# A nanobody on a cupin domain, side chain by side chain

The target was an (S)-ureidoglycine aminohydrolase cupin domain-containing protein from Actinomycetes: MSDRLLSPDVLAHDLAPLTTLGDAEVGLWGMEPGVDHDTEADEVFVVLAGRGTVEFEDGEVVDLAPGVAVRLRAGERTTWTVTERLRKVYVAR

The starting binder was a 115-residue nanobody: QVQLVESGGALVQPGGSLRLSCAASGFTSNKPILRWYRQAPGKEREWVAGMNGSGSFTSYEDSVKGRFTISRDDARNTVYLQMNSLKPEDTAVYYCNVFHSGNYWGQGTQVTVSS

Here is the predicted structure of the unmutated complex.
Amino acid sequence: MSDRLLSPDVLAHDLAPLTTLGDAEVGLWGMEPGVDHDTEADEVFVVLAGRGTVEFEDGEVVDLAPGVAVRLRAGERTTWTVTERLRKVYVAR
Amino acid sequence: QVQLVESGGALVQPGGSLRLSCAASGFTSNKPILRWYRQAPGKEREWVAGMNGSGSFTSYEDSVKGRFTISRDDARNTVYLQMNSLKPEDTAVYYCNVFHSGNYWGQGTQVTVSS
């Protein structure tokens, strides 16, 4: 299998890491419908599928839908509310 | 100083079961991404299973789906891999991995599946 092809279908695998770039990881993450609270890492993600929101400590709420890109900073406390099974690709360190 | 220690690796016969444990300490986050990897002789380390911080979302490499289950016990800060219907190709060193503001690895535990 070519080392250039990381995945033929990223939506077939939900929490698989894809590769590393320096000290950052590129991988896949997901969440079933529900509510969860997190303390974030330094990250950028793009939503691949699903619906929901992420709320930050300052009260900002970001709507999540396919194509939405979000920057997370290490230590941020967040509340995730997912209404349709959420899938994202991330770059995080 | 994050520390991960795997245990539970053993020699088992094909079709057998085994539960691996990973004791974790030193985390500042309460919900890191939790993963298991394995490395067979002469092969690269490969991802086997993962769980998001809440435990609400799990994922498995295709060859282990339906046979392996990742789980956690927050009271004991321990991650588990329940391995059923073991096959010779499951023979490997199994590594616990935690991802949150860095990658943290244990030293591994040997699983050998042989008749």

The site spanned several target strands and adjoining loops. The binder's CDR1 loop faced the target's Trp29 and Asp36, CDR2 lay against Asp14, Leu15 and Gly30 through Glu32, and CDR3 reached Glu25, Tyr90 and Ala92. Numbering runs sequentially along each chain rather than by an antibody scheme.

All structures and outcomes here are computational predictions, and none comes from an assay. Each candidate was built on, and compared with, the best design so far, called the working design.

## CDR3 and CDR1 against the strands

The first candidate, Phe99→Leu with Ser101→Met, was a predicted step back from the starting design. The binder's Phe99 had packed against the target's Glu25, Tyr90 and Ala92, while Ser101 only grazed Ala41 and Arg93. The variant had no reliable pose, so its new contacts could not be read.

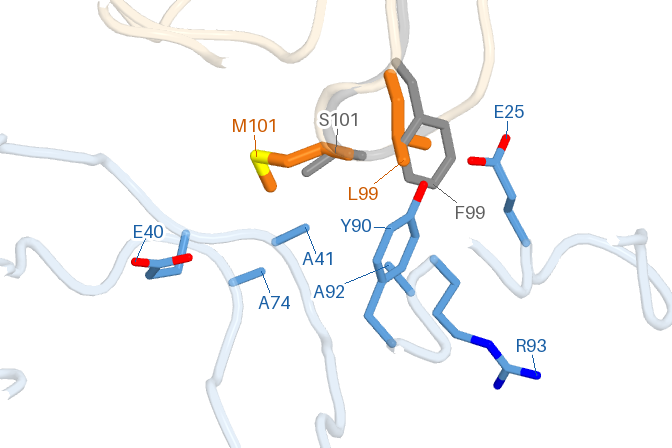
Phe99→Leu and Ser101→Met near the target's Glu25, Tyr90 and Ala92, with old side chains gray, new ones orange and target residues blue. Throughout, dashed lines are the polar contacts of just the one model drawn; the text goes by what most predictions agree on, which may be fewer bonds.

With Lys31→Asn and Ile33→Val, the modelled grip neither tightened nor loosened. Asn31 replaced a salt bridge to the target's Asp36 with hydrogen bonds to that residue and the His37 backbone. Val33 packed against the target's Leu15 instead of Trp29. The trades may have balanced, and the starting design stayed.

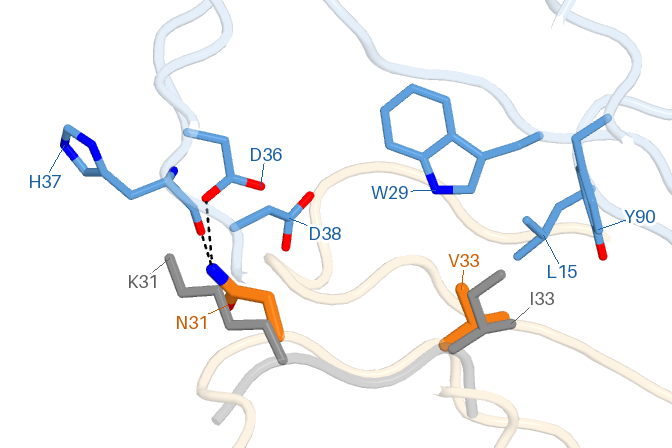
Lys31→Asn and Ile33→Val beside the target's Leu15, Trp29, Asp36 and His37.

Phe99→Leu with Gly102→Ser was predicted to lower affinity. The binder's Gly102 had merely brushed the target's Arg93, so Phe99 had more to lose. Again, no dependable pose emerged.

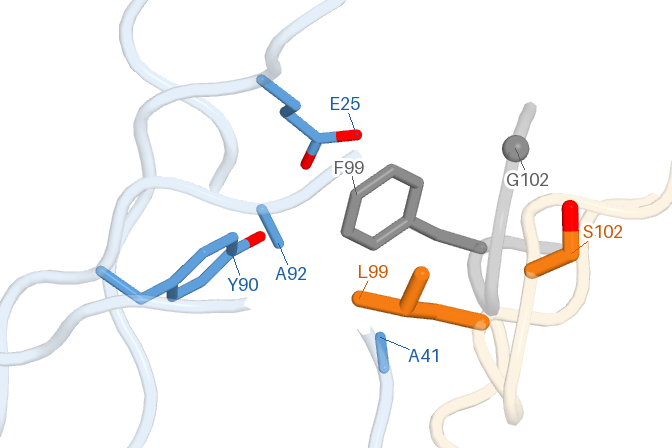
Phe99→Leu and Gly102→Ser with the target's Glu25, Ala41, Tyr90 and Ala92.

Phe99→Leu with His100→Lys gave what was expected to be a worse binder. His100 had hydrogen-bonded to the target's Thr39 backbone, and the variant could not be placed with confidence. Leu99 was common to all three setbacks, suggesting that a branched side chain could not replace the flat ring, though it was never tried alone.

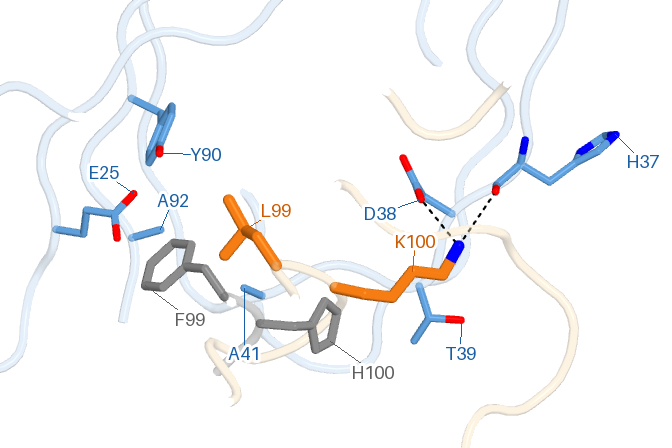
Phe99→Leu and His100→Lys near the target's Glu25, Thr39 and Tyr90.

## The Asp36 patch and the CDR2 surface

Lys31→His with Phe57→Ile was predicted to bind far more tightly, and became the working design. Where lysine had formed a salt bridge, His31 both hydrogen-bonded to and packed against the target's Asp36. Ile57 kept the target's Asp14 and Gly30 through Glu32 but gave up Leu15 and Arg85. The binder's Arg35 and Asn103 also lost hydrogen bonds, to the target's Tyr90 and Glu25 respectively. A compact polar ring may suit this patch better than flexible lysine, but the contacts did not explain so large a gain.

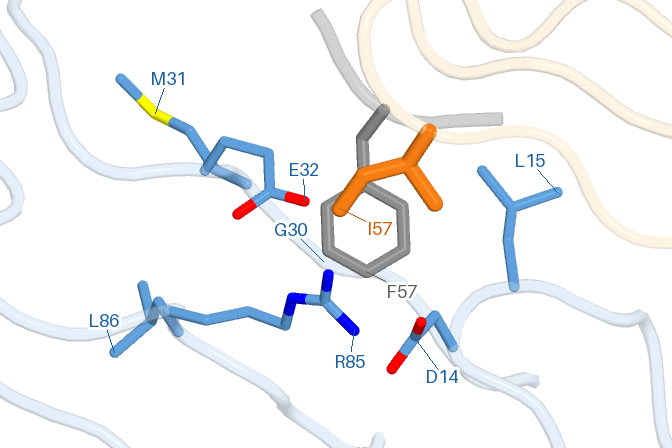
Phe57→Ile against the target's Asp14, Leu15, Gly30, Met31, Glu32 and Arg85.

## CDR3 beside Tyr90 and Ala41

Phe99→Met with Ser101→Lys was a computed regression from the working design. Met99 still reached the target's Glu25 and Ala92 but not Tyr90, and Lys101 found no lasting contact where serine had grazed the surface. New packing by the binder's Ile33 and Trp47 did not compensate. As with leucine, losing the aromatic ring was a plausible cause.

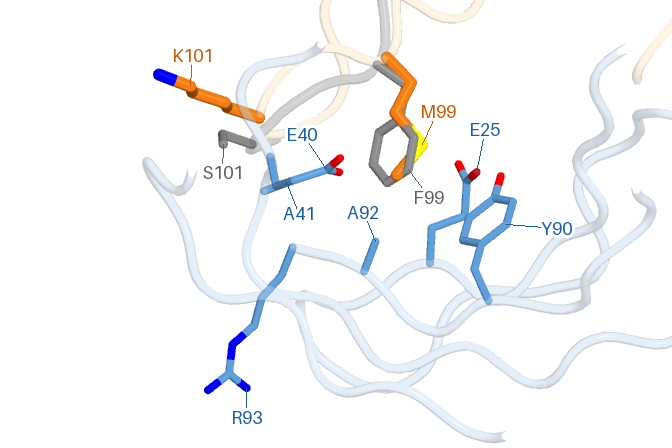
Phe99→Met and Ser101→Lys near the target's Glu25, Ala41, Tyr90 and Ala92.

Ser56→Val with Ser101→Leu left the predicted grip about the same, and was not kept. Val56 packed against the target's Glu32 as serine had, and Leu101 turned a glancing touch on Ala41 into packing. The binder's Asn52 and Ser54 gained hydrogen bonds to the target's Glu32, while Ile57 lost contact with it. The extra hydrophobic bulk brought no apparent net benefit.

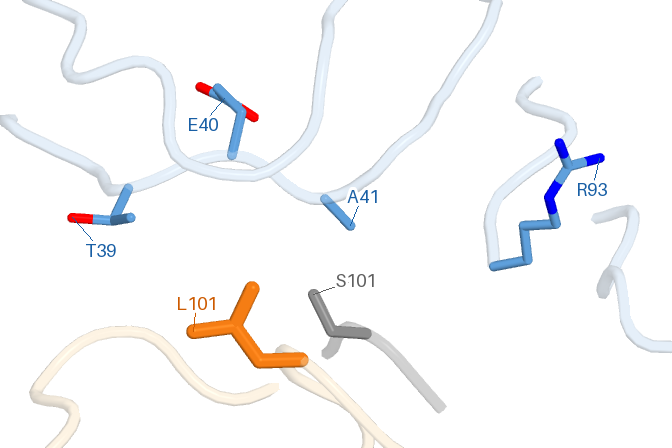
Ser101→Leu beside the target's Thr39, Glu40, Ala41 and Arg93.

Ser101→Gly with Gly102→Glu was predicted to enhance affinity, and both changes were carried forward. Gly101 only skimmed the target, much as serine had, and Glu102 made no steady contact where glycine had brushed the target's Arg93. The gains lay elsewhere: the binder's His100, Ile33 and Trp47 packed against the target's Glu40, Leu15 and His13, respectively. Moving the flexible glycine along the loop may have let the binder settle differently.

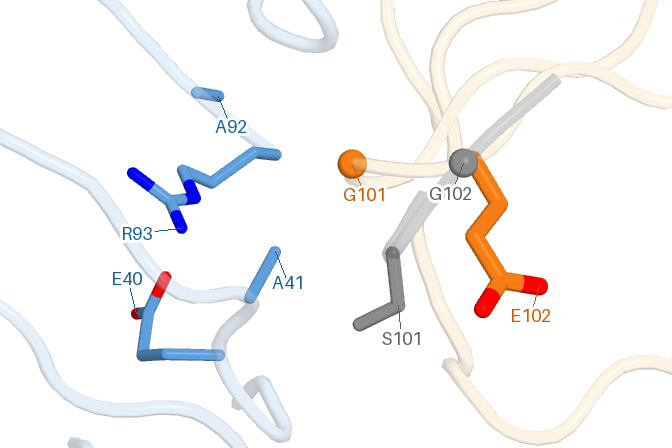
Ser101→Gly and Gly102→Glu near the target's Glu40, Ala41, Ala92 and Arg93.

His100→Met with Gly101→Glu was expected to bind far worse. Met100 lost histidine's hydrogen bond to the target's Thr39 backbone and its packing on Glu40 and Ala41. Glu101 brought a negative charge close to the target's Glu40 and Asp42 without making firm contact, which may have been repulsive. Further away, the binder's His31 lost its hydrogen bond to the target's Asp36.

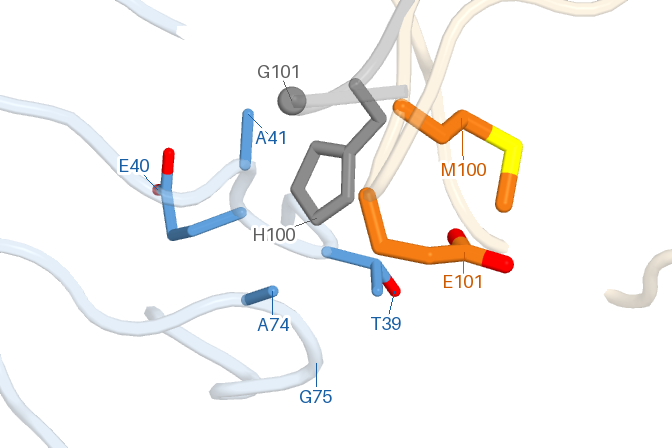
His100→Met and Gly101→Glu near the target's Thr39, Glu40 and Ala41, with the old binder laid onto the new pose.

## Around Trp29 and Leu15

Pro32→Ala with Ile57→Met produced a predicted tighter binder, which became the working design. Met57 kept isoleucine's contacts and recovered the target's Leu15 and Arg85, as a longer, flexible side chain might. Neither residue at binder position 32 touched the target steadily, but removing proline may have freed CDR1. The binder's Asn30 now hydrogen-bonded to the target's Asp36, and His31 gained packing and a backbone hydrogen bond with Trp29. Some contacts were lost, including the binder's Asn52 bond to the target's Gly30 backbone.

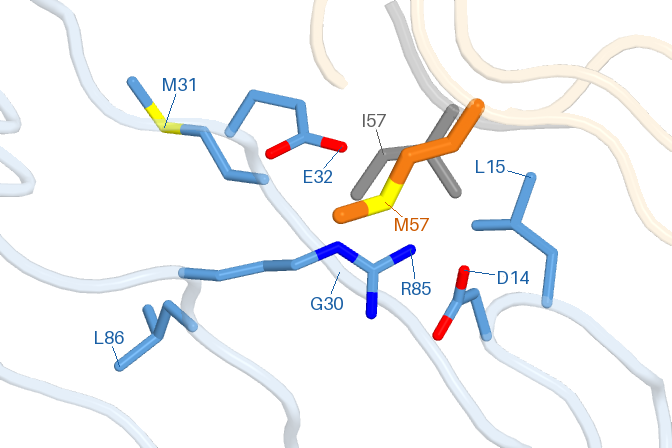
Ile57→Met against the target's Asp14, Leu15, Gly30, Met31, Glu32 and Arg85.

His31→Asn with His100→Tyr marked a large predicted decline. His31 had been packing against the target's Trp29, Asp36, Asp38 and Trp80 and hydrogen-bonding to both aspartates. Asn31 managed only packing on Asp38 and a bond to the Thr39 backbone. Tyr100 also bonded to that backbone, giving up histidine's bond to the target's Asp38. The binder's Ser29 and Asn30 lost their aspartate bonds too, so much of this polar network came apart.

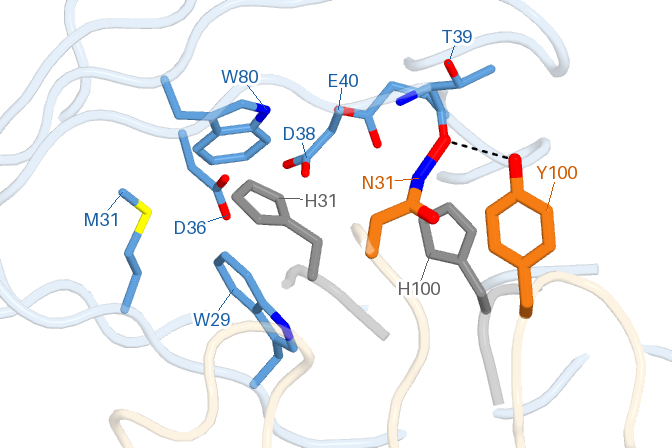
His31→Asn and His100→Tyr among the target's Trp29, Asp36, Asp38, Thr39 and Trp80.

With His31→Lys and Met57→Phe, both returns to starting residues, the modelled grip loosened sharply. Lys31 formed a salt bridge with the target's Glu40, but lost histidine's hydrogen bonds and sat near the like-charged Lys88. Phe57 kept all of methionine's contacts and added the target's Arg87, although the binder's Ser59 lost its bond to the Asp14 backbone. The contacts pointed more toward position 31, without isolating it.

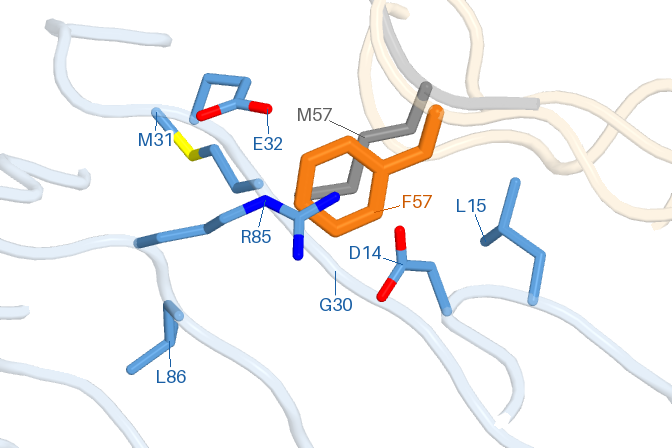
Met57→Phe against the target's Asp14, Leu15, Met31, Glu32 and Arg85.

Ser59→Arg with Gly101→Asp was predicted to reduce affinity greatly. The binder's small Ser59 had packed against the target's His13 and Leu15 and hydrogen-bonded to the backbone of Asp14 and Leu15, while Gly101 hardly touched the target. No reliable pose was found. Arginine may have been too large for serine's place, and aspartate again put an acid near an acidic stretch of the target.

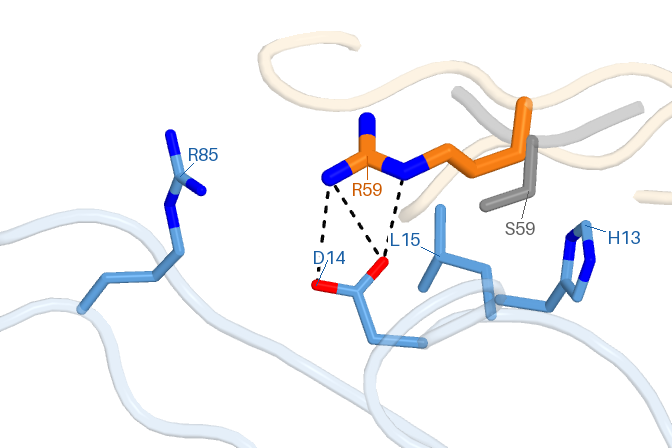
Ser59→Arg beside the target's His13, Asp14, Leu15 and Arg85.

## The acidic stretch and its neighbors

His100→Tyr with Asn103→His gave what was expected to be a much worse binder. Tyr100 traded histidine's bond to the target's Asp38 for packing on Glu40 and Ala41 and a bond to the Glu40 backbone. His103 hydrogen-bonded to the target's Glu25, which asparagine had only brushed. However, the binder's Ser29 lost the target's Asp38, and His31 lost Trp29. Both Tyr100 candidates lost these CDR1 contacts, suggesting that the larger ring disturbed the neighboring loop.

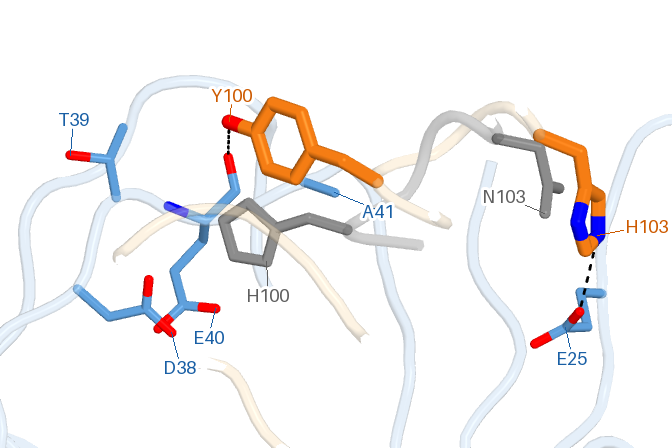
His100→Tyr and Asn103→His near the target's Glu25, Asp38, Glu40 and Ala41.

Asn30→Ser with Ile33→Asp was predicted to bind more loosely than the working design. Ser30 preserved the hydrogen bond to the target's Asp36. Asp33 hydrogen-bonded to the target's Trp29 but gave up isoleucine's packing against Trp29 and Tyr90. Placing a charge beside those aromatic rings seemed the likelier cost, though the binder's Ser59 also lost contacts.

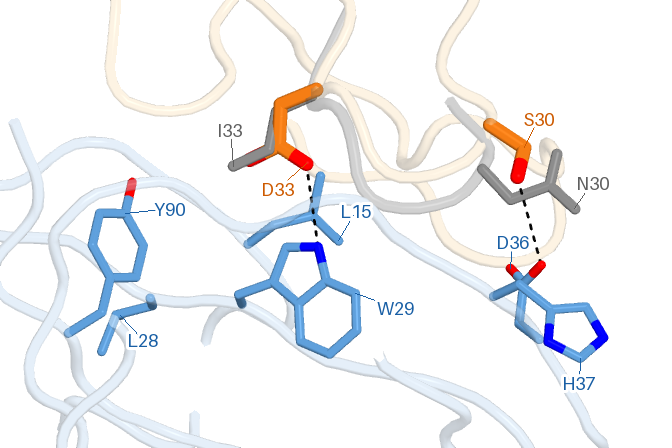
Asn30→Ser and Ile33→Asp near the target's Trp29, Asp36 and Tyr90.

His31→Tyr with Arg35→His was a steep computed regression. It replaced both the histidine lodged among the target's tryptophans and aspartates and the arginine that packed on the target's Pro17 and formed a salt bridge with Glu25. The pose was too uncertain to read. Tyrosine may have been too bulky, or histidine too short and weakly charged to replace arginine.

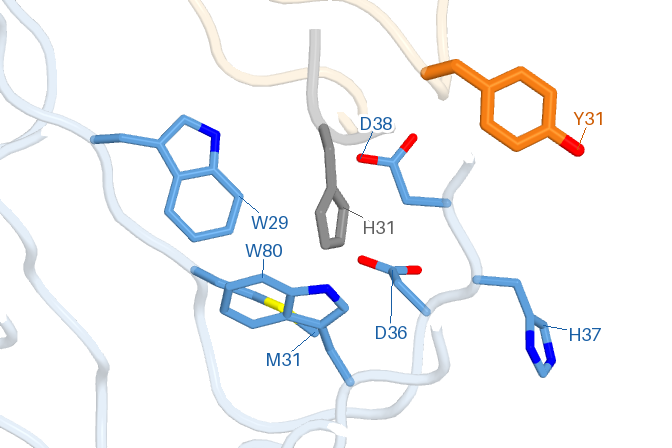
His31→Tyr near the target's Trp29, Asp36, Asp38 and Trp80, with the variant laid onto the earlier design's pose.

Asn30→Leu with Ser59→Thr weakened the predicted grip greatly. Leu30 could not make asparagine's hydrogen bond to the target's Asp36, and the binder's His31 lost its bond there too. Thr59 packed only on the target's Leu15, losing His13 and serine's backbone bonds. Threonine also has a hydroxyl, so its extra methyl group may have spoiled the geometry.

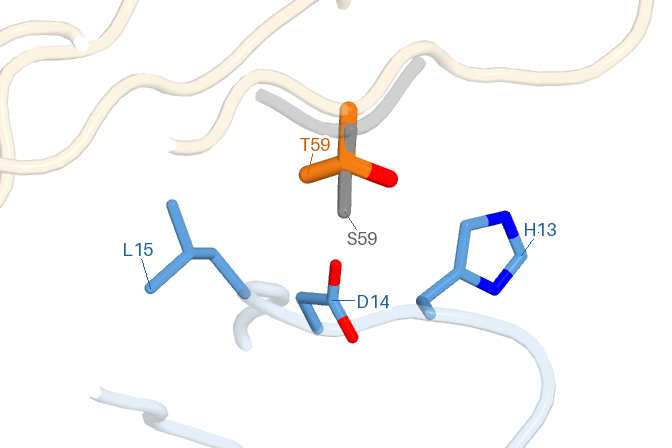
Ser59→Thr beside the target's His13, Asp14 and Leu15.

## What this target wants

The best design overall came from the Pro32→Ala and Ile57→Met candidate. Relative to the start it carried Lys31→His, Pro32→Ala, Phe57→Met, Ser101→Gly and Gly102→Glu, and it was predicted to bind far better, with a confidently modelled interface.

Its sequence was: QVQLVESGGALVQPGGSLRLSCAASGFTSNHAILRWYRQAPGKEREWVAGMNGSGSMTSYEDSVKGRFTISRDDARNTVYLQMNSLKPEDTAVYYCNVFHGENYWGQGTQVTVSS

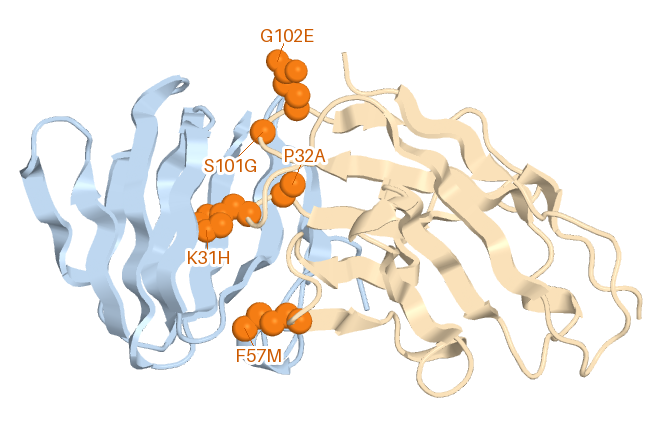
The whole final complex, with the target pale blue, the binder pale orange and side chains that differ from the start as orange spheres.

Because changes came in pairs, the preferences at single positions are inferences. The predictions favor neutral or titratable hydrogen-bond donors around the target's Asp36 and Asp38, supplied by the binder's Ser29, Asn30, His31 and His100. Histidine at 31 looks especially well suited, since it also packs against the target's Trp29 and Trp80, and it did best with alanine beside it at 32.

They also favor a hydrophobic residue at binder position 33 against the target's Trp29 and Tyr90, arginine at 35 opposite Glu25, and phenylalanine at 99 against Tyr90 and Ala92. Near the target's Asp14 and Leu15, they favor flexible methionine at 57 and small serine at 59, with the framework's Trp47 covering His13, Ala16 and Pro17. The binder's Gly101 and Glu102 appear to help indirectly.

The predictions argue against replacing either of the binder's histidines at 31 and 100, removing the ring at 99, enlarging 59, making 30 hydrophobic, or placing an acid at 33 or 101. New contacts repeatedly failed to pay off when the network around the target's Asp36 and Asp38 was disturbed.